# Antibody variants at the interface with Escherichia coli YdiL

A loop tyrosine, surrounded by antibody side chains, marked the modelled binding site on YdiL, an uncharacterized protein of Escherichia coli. All structures and binding outcomes here were computed predictions, not assay measurements.

Target sequence: MNAYELQALRHIFAMTIDECATWIAQTGDSESWRQWENGKCAIPDRVVEQLLAMRQQRKKHLHAIIEKINNRIGNNTMRFFPDLTAFQRVYPDGNFIDWKIYQSVAAELYAHDLERLC

Starting antibody Fv: VH: QVQLQQSGPRLVRPSQTLSLTCAISGDSVSAEIVSWSWIRQSPSRGLEWLGRTYYLVRWLNDYAVSVKSRITVNPDTSRNQFTLQLNSVTPEDTALYYCARKIDDVFGMYPDAFDYWGQGTLVTVSS VL: QSALTQPASVSGSPGQSITISCTGTSSDIGRSNYVNWYQQHPDKAPKVLLYEVSKRISGVSSRFSGSKSGNTASLTISGLQAEDQADYHCSSDGRNNIIVFGGGTKLTVL

Structure prediction before any mutation:
Amino acid sequence: MNAYELQALRHIFAMTIDECATWIAQTGDSESWRQWENGKCAIPDRVVEQLLAMRQQRKKHLHAIIEKINNRIGNNTMRFFPDLTAFQRVYPDGNFIDWKIYQSVAAELYAHDLERLC
Amino acid sequence: QVQLQQSGPRLVRPSQTLSLTCAISGDSVSAEIVSWSWIRQSPSRGLEWLGRTYYLVRWLNDYAVSVKSRITVNPDTSRNQFTLQLNSVTPEDTALYYCARKIDDVFGMYPDAFDYWGQGTLVTVSS
Amino acid sequence: QSALTQPASVSGSPGQSITISCTGTSSDIGRSNYVNWYQQHPDKAPKVLLYEVSKRISGVSSRFSGSKSGNTASLTISGLQAEDQADYHCSSDGRNNIIVFGGGTKLTVL
């Protein structure tokens, strides 16, 4: 994973650098994250592993929902949650990362005209 | 803890309407990612899903093809319950009726299954 | 939608393995992995054992396993025990947001 791929994944999950430092790197060190994205420092292997796991989870959810749509299961409408609290009212066991994966999946399905958002 | 409590008449005459009520505690009838179904059981046909109601932006229903012309499933948010109405019953509608909650989680965080069932109501359709 | 076909009864002895089949169509079992298995003891409501073909509900013994091939799903119970004597039902999502059940299978433990 290079600096561009790191930055691309952050945008895909709609996360700020501060959020990534808190929830992915788990250090709260936003300056180190900036240095990874600008290519000045190597990205730690544990951060790469977590981002690849998030990307894989996103892919699995996308494929499962598209399969439901192709089988005419569901209503072609998906909730979109303005904040973590709203997400956790529906998914009490969901954390900040789960919420961002969910939001990224919902946004992409809307962008492909596969789901309306509500 | 979610609990479903059924009520309604146990004897219905042919051509009349079968009406049952399912009261919900520990959850809301308008809860997201769940749906509320009626399912019946007989020795000859086993379990038969009849229909459901659920809230997604608005109240929605899905009904089994075999009963679609005769069935209505309605929520009642003020009493936190949902009802079955099955019109024009015949002796073939004699069965043990269950209400049940199903998880319908499009995102897949929870198991999609009927996880809570009412106690069952044996309804006999006879003259 | 067509009902799912299960054998009316199966039997086995304690410690044996048995398999219960559930056959549908390309519109339900053959199309999606939303296949569930329910256990029902006499005078009780059904309880879910497996969801999505093979996933066990929390607390369900690993003696219960599930699989699917084409239009047929299977529940396998290994190491049969007396308390496994019950009715077993399969279900599947079908077209247009309907749900279909199998006719049920009575398992007798001899």

Antibody residues are labelled HC (heavy chain) or LC (light chain), and unlabelled residues belong to the target. Numbering is sequential along each chain. Each variant was built on and compared with the template, the best design up to that point.

In the starting model, HC Ile33, HC Asp105, HC Met109 and HC Tyr110 enclosed that tyrosine, Tyr91. HC Val106 and HC Phe107 rested on the target's helices, while the LC covered the stretch from Lys68 to Gly74.

## The Tyr91 loop and the surface around Ile65

The predicted outcome of HC I33M/M109Y for target engagement was a large loss. HC Ile33 had lain against Val90 and Tyr91, and HC Met109 against Tyr91. Longer or bulkier replacements may have crowded this loop, but the variant could not be placed reliably.

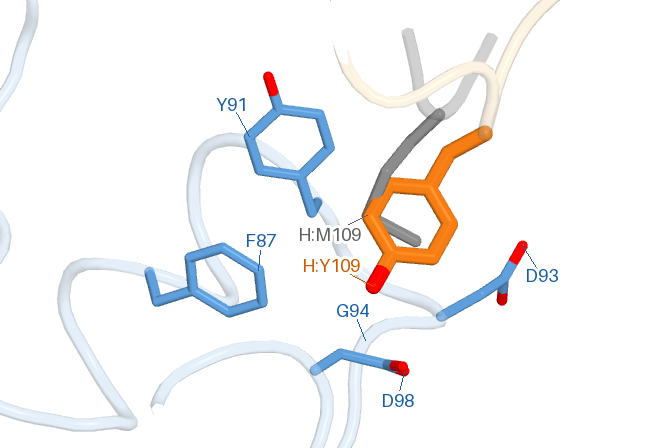
HC M109Y near target Phe87, Tyr91 and Asp98, with the old side chain gray, the new one orange and target residues blue. Each close-up shows one of several predicted models, with close polar atoms joined by dashes; the text follows the consensus of the predictions, so the two can differ.

With HC V106K/M109K, predicted binding went down relative to the template. Both mutations put charge where nonpolar side chains had met the target, HC Val106 at Ile65 and HC Met109 at Tyr91. No dependable pose showed whether either lysine found a partner.

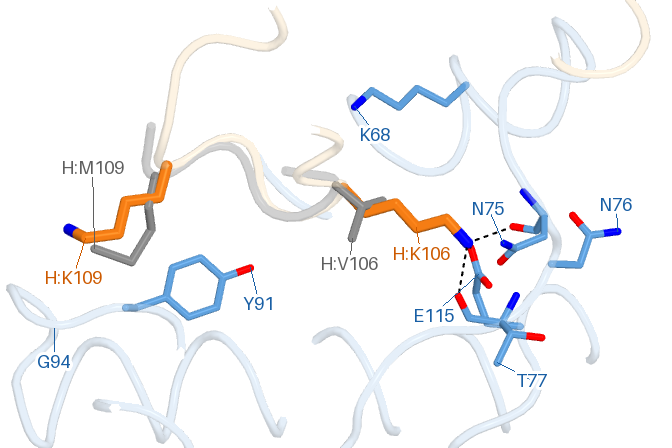
HC V106K/M109K with target Lys68, Tyr91 and Glu115.

The HC V106K/Y110G variant showed what was probably poorer predicted binding. HC Lys106 kept the Ile65 contact, reached Met78, hydrogen-bonded to Asn75 and the Thr77 backbone, and formed a salt bridge with Glu115. However, HC Gly110 had no ring to lay against Tyr91, and hydrogen bonds from HC Tyr54 and LC Arg31 disappeared. These losses may have outweighed the lysine's contacts.

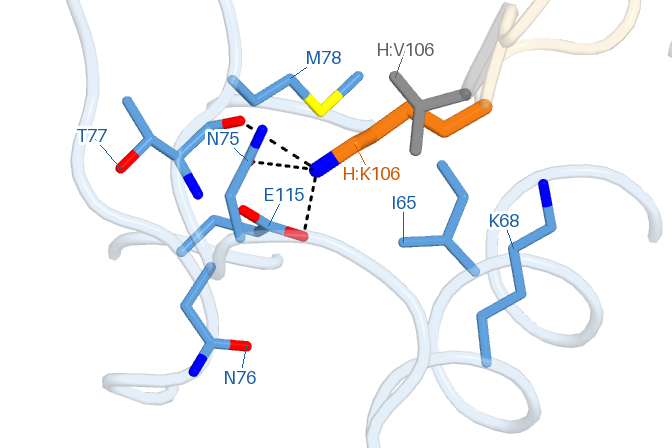
HC V106K among target Ile65, Asn75, Thr77, Met78 and Glu115.

For HC L56K/V106K/Y110G with LC D93Y, the computed outcome was essentially no change. In a shifted pose, HC Lys106 again paired with Glu115, and LC Tyr93 met Ile73 as the aspartate had. HC Lys56 gave up the leucine's contacts with Asn75 and Thr77, and HC Gly110 left Tyr91. Gains and losses plausibly cancelled.

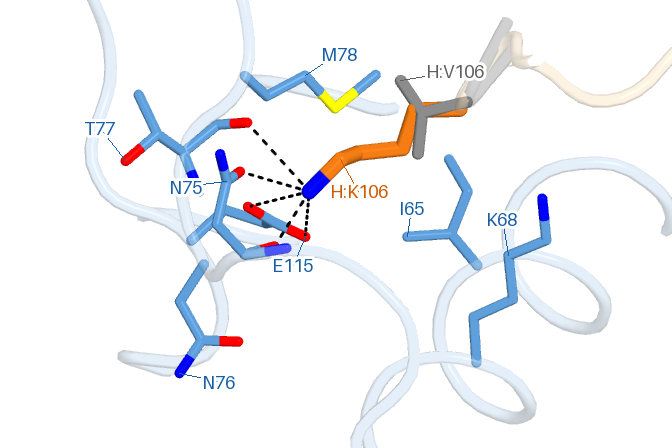
HC V106K beside target Ile65, Asn75, Thr77 and Glu115.

## CDR-H2 and the Arg72 to Thr77 segment

HC L56Y/Y110W sent predicted binding far below the template. Larger aromatics replaced the leucine beside Asn75 and Thr77 and the tyrosine on Tyr91. Crowding was possible, although the complex was too uncertain to confirm it.

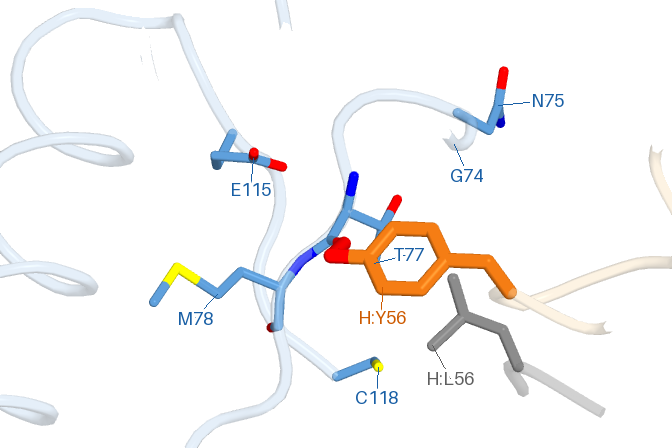
HC L56Y near target Asn75, Thr77 and Cys118.

The variant combining HC L56E and LC N97D showed roughly unchanged predicted binding. HC Glu56 traded packing at Asn75 and Thr77 for a salt bridge with Arg72. LC Asp97 contacted Arg72 and the Ile73 backbone, whereas the asparagine had engaged Gly74. Acidic groups suit an arginine, but losses elsewhere, including HC Phe107 against Ile101, may have offset any benefit.

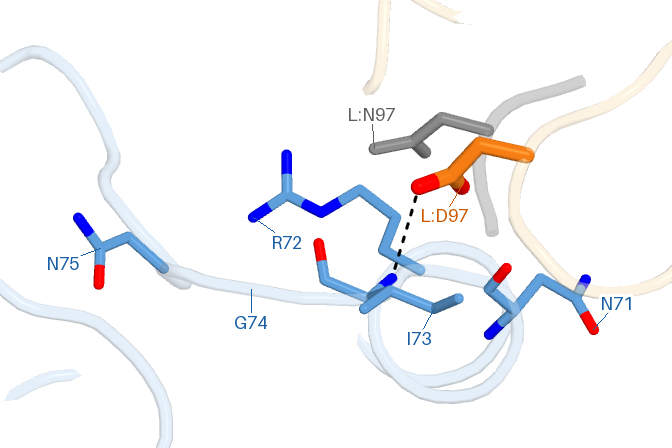
LC N97D beside target Arg72, Ile73 and Gly74.

## CDR-H3 between the helices and Tyr91

The modelled result of HC F107V/M109N/Y110W with LC N96Y was a large loss. HC Phe107 had nestled against His61, Ile101 and Tyr102, a surface that valine is probably too small to cover. The other mutations altered partners of Tyr91 and Arg72, however, and no credible pose emerged, so the cause remained unassigned.

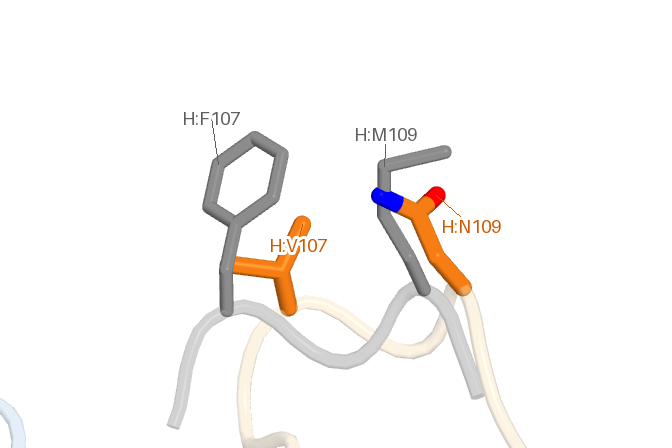
HC F107V/M109N, with the old binder overlaid on the new pose and no target residue near enough to draw.

With HC L60S/V106K/M109F/Y110G, predicted binding fell steeply. HC Leu60 had only grazed Asn75, and V106K/Y110G had appeared in less affected variants. Suspicion therefore fell on placing a rigid phenylalanine beside Tyr91, although there was no reliable structure to test this.

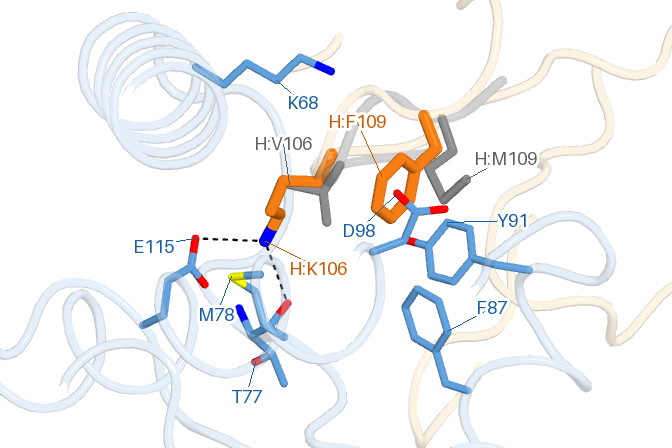
HC V106K/M109F with target Met78, Phe87, Tyr91 and Glu115.

The variant carrying HC V106R/M109E/Y110W and LC N96E showed about the same predicted binding as the template. HC Arg106 exchanged the Ile65 contact for a salt bridge with Glu115 and a hydrogen bond to the Ile73 backbone. HC Glu109 and HC Trp110 stayed on Tyr91, the latter also bonding to the Val90 backbone, so tryptophan could be accommodated there. LC Glu96 lost the asparagine's bond to Arg72 despite its complementary charge.

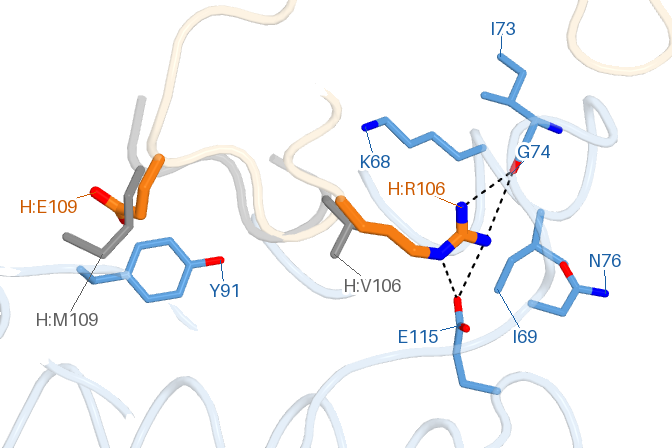
HC V106R/M109E with target Ile73, Tyr91 and Glu115.

The predicted effect of HC D105I with LC R95E on engagement was a severe loss. HC Asp105 had made a hydrogen bond to Tyr91 that an isoleucine side chain cannot, while LC Arg95 had merely brushed Asn71. The missing bond seemed the likelier cause, but the pose was unresolved and the charge reversal could have contributed.

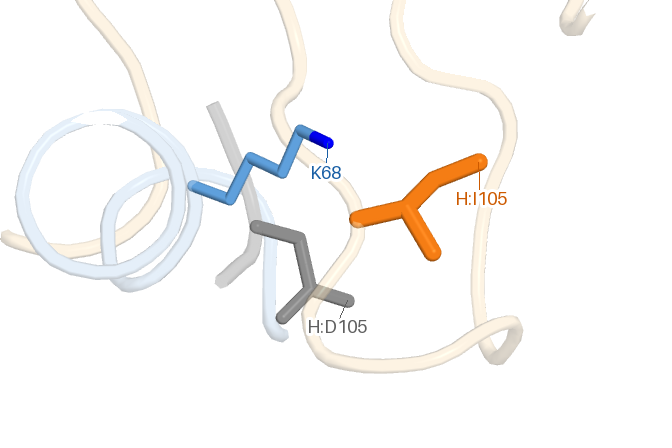
HC D105I near target Lys68, with the old binder overlaid on the new pose.

HC S30T/L56K/M109L/Y110G left predicted binding about level. The pose shifted, with HC Leu109 meeting His61 instead of Tyr91 and HC Gly110 only skimming Lys68. HC Lys56 hydrogen-bonded to Thr77, perhaps compensating, although it lay near the like charge of Arg72. HC position 30 made no lasting contact before or after.

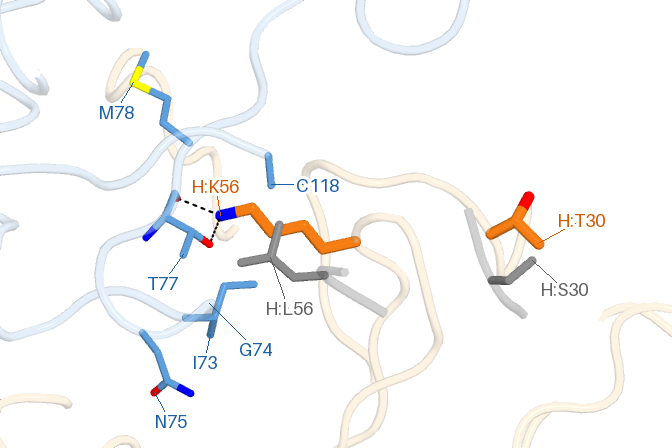
HC S30T/L56K with target Asn75, Thr77 and Cys118.

## The light chain around Ile73

The LC Y34F/D93F variant showed better predicted binding and became the template. LC Phe34 retained the Lys68 contact and added Ile73, against which LC Phe93 replaced the aspartate. A nonpolar ring should suit isoleucine better than a carboxylate, which is costly to shield from water, though neither mutation was tested alone. Elsewhere, HC Phe107 reached Val105.

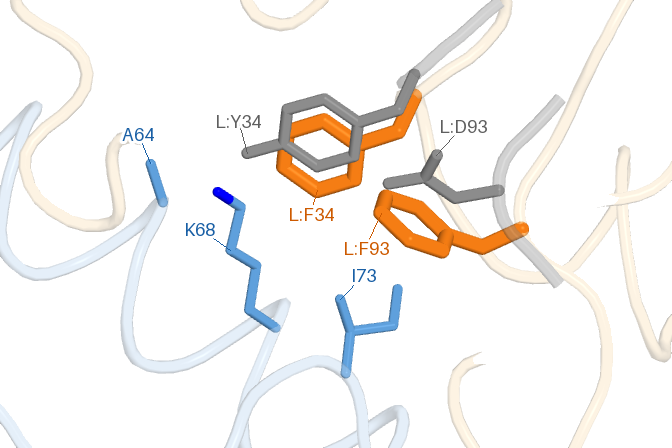
LC Y34F/D93F with target Ala64, Lys68 and Ile73.

The computed outcome of HC Y110T with LC S32Y/V35L/G94A was a large loss. Threonine removed a ring from Tyr91, and tyrosine added bulk where LC Ser32 had lightly touched Glu67, Asn71 and Ile73. LC Val35 and LC Gly94 had lacked stable target contacts, but replacing them could have reshaped the loops. The model was too uncertain to separate these possibilities.

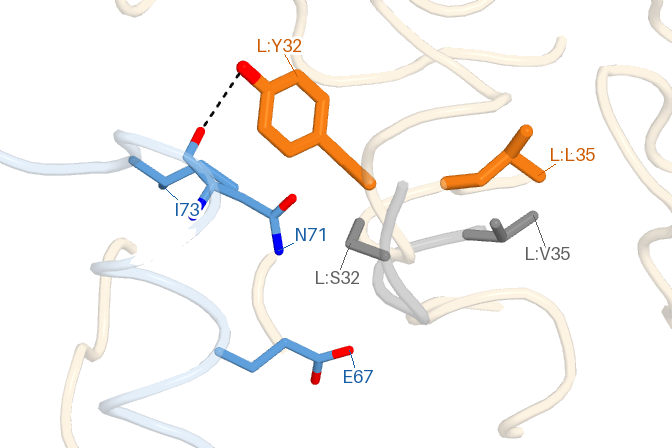
LC S32Y/V35L near target Glu67, Asn71 and Ile73.

With HC L56V/M109K and LC F34Y/F93Y, predicted binding dropped. HC Lys109 stayed on Tyr91 and gained a salt bridge with target Asp93, and both LC tyrosines still met Ile73. The shorter HC Val56 kept Thr77 but lost Asn75, as HC Tyr54 also did. The contacts did not clearly explain the decline.

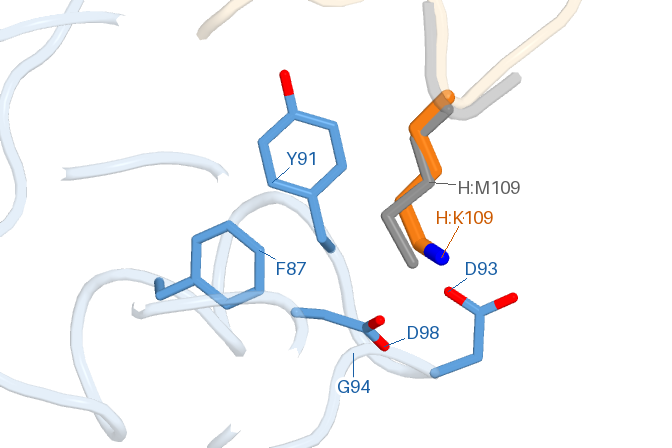
HC M109K beside target Tyr91, Asp93 and Asp98.

## Lys68, Glu115 and the flanking loops

The variant with HC L56I/V106K/D112E and LC F34Y showed stronger predicted binding and was carried forward as the template. HC Lys106 preserved the valine's Ile65 contact while adding Met78, hydrogen bonds to the Asn75 and Thr77 backbones, and the Glu115 salt bridge. The longer HC Glu112 paired with Lys68, which the aspartate had scarcely reached in the preceding template. HC Ile56 kept Thr77, and LC Tyr34 kept Lys68 and Ile73. The charge pairs plausibly helped, and unlike earlier V106K variants, this one left the partners of Tyr91 intact.

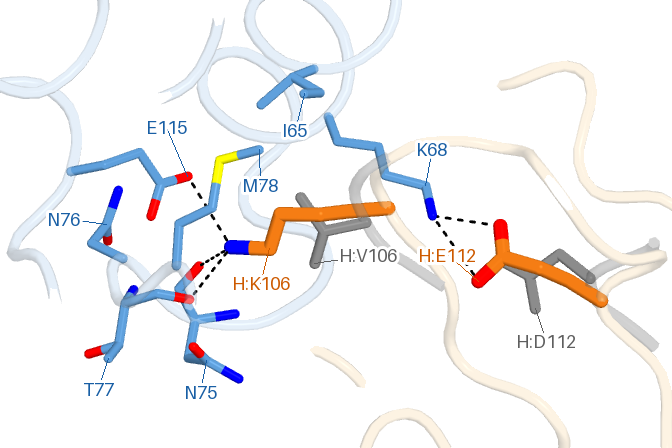
HC V106K/D112E with target Ile65, Lys68, Thr77 and Glu115.

The predicted outcome of HC S30T/L60N with LC S32H/N97G was an improvement, and all these mutations entered the template. LC Gly97 replaced the asparagine's Gly74 contacts with a backbone-to-backbone hydrogen bond to Arg72, perhaps allowed by glycine's flexibility. Hydrogen bonds also formed from LC Arg31 to Asn71 and from LC Tyr34 to Glu67. LC His32 made only glancing contact, and neither HC position engaged the target.

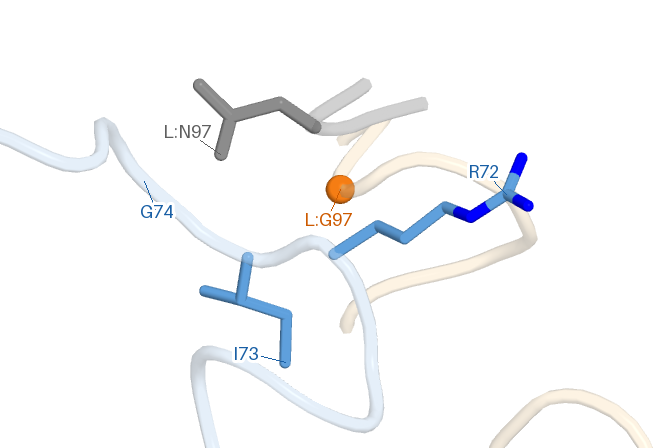
LC N97G beside target Arg72, Ile73 and Gly74.

With HC I33Y/Y110F and LC R31L/F93M, predicted binding was sharply down. The mutations removed the groups bonding HC Tyr110 to target Asp93 and LC Arg31 to Asn71, added bulk beside Val90 and Tyr91, and took a ring from Ile73. Any of these could have mattered, and no trustworthy pose was obtained.

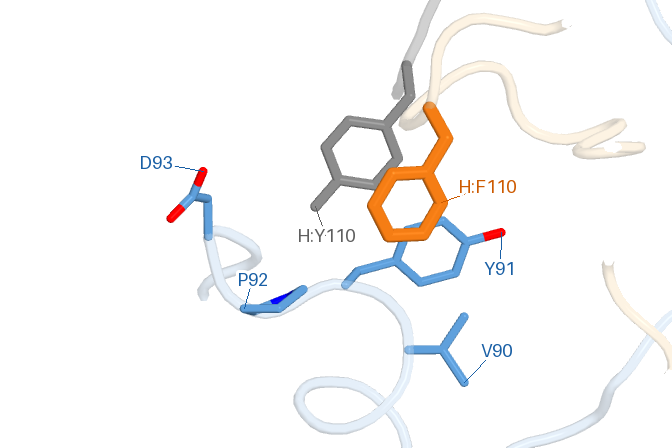
HC Y110F near target Val90, Tyr91, Pro92 and Asp93.

## The whole interface

The best design carried HC S30T/L56I/L60N/V106K/D112E and LC S32H/D93F/N97G. Its interface was modelled with confidence, and its predicted binding was far better than that of the start.

Final sequence: VH: QVQLQQSGPRLVRPSQTLSLTCAISGDSVTAEIVSWSWIRQSPSRGLEWLGRTYYIVRWNNDYAVSVKSRITVNPDTSRNQFTLQLNSVTPEDTALYYCARKIDDKFGMYPEAFDYWGQGTLVTVSS VL: QSALTQPASVSGSPGQSITISCTGTSSDIGRHNYVNWYQQHPDKAPKVLLYEVSKRISGVSSRFSGSKSGNTASLTISGLQAEDQADYHCSSFGRNGIIVFGGGTKLTVL

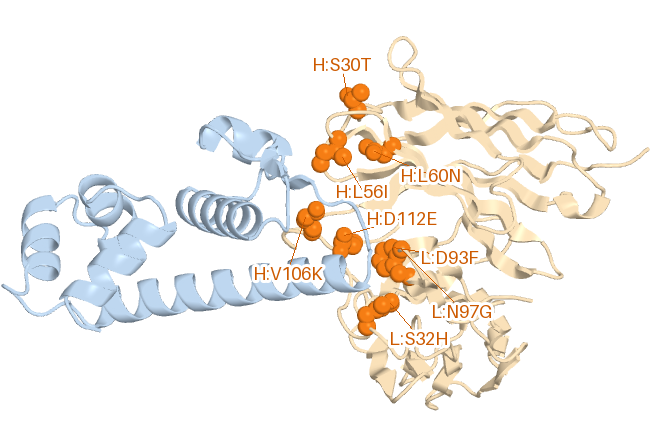
The final complex, with the target pale blue, the binder pale orange and side chains differing from the start as orange spheres.

Because mutations were always combined, preferences at single positions remained inferences. The predictions favored keeping HC Ile33, HC Asp105, HC Met109 and HC Tyr110 around Tyr91, and the HC Phe107 ring against His61, Ile101 and Tyr102. With that core intact, they favored a lysine at HC 106 running past Ile65 to Glu115, a glutamate at HC 112 reaching Lys68, a nonpolar ring at LC 93 on Ile73, and a glycine at LC 97 beside the Arg72 backbone. The best design also retained an aliphatic residue at HC 56 on Thr77, the HC Glu32 salt bridge with Arg79, and hydrogen-bonding side chains at LC 31 and LC 96 for Asn71 and Arg72.

The predictions argued against extra bulk at HC 33, aromatics or lysine at HC 109, a nonpolar residue at HC 105 and a small one at HC 107. No variant that replaced a partner of Tyr91 improved predicted binding, even when it gained a salt bridge.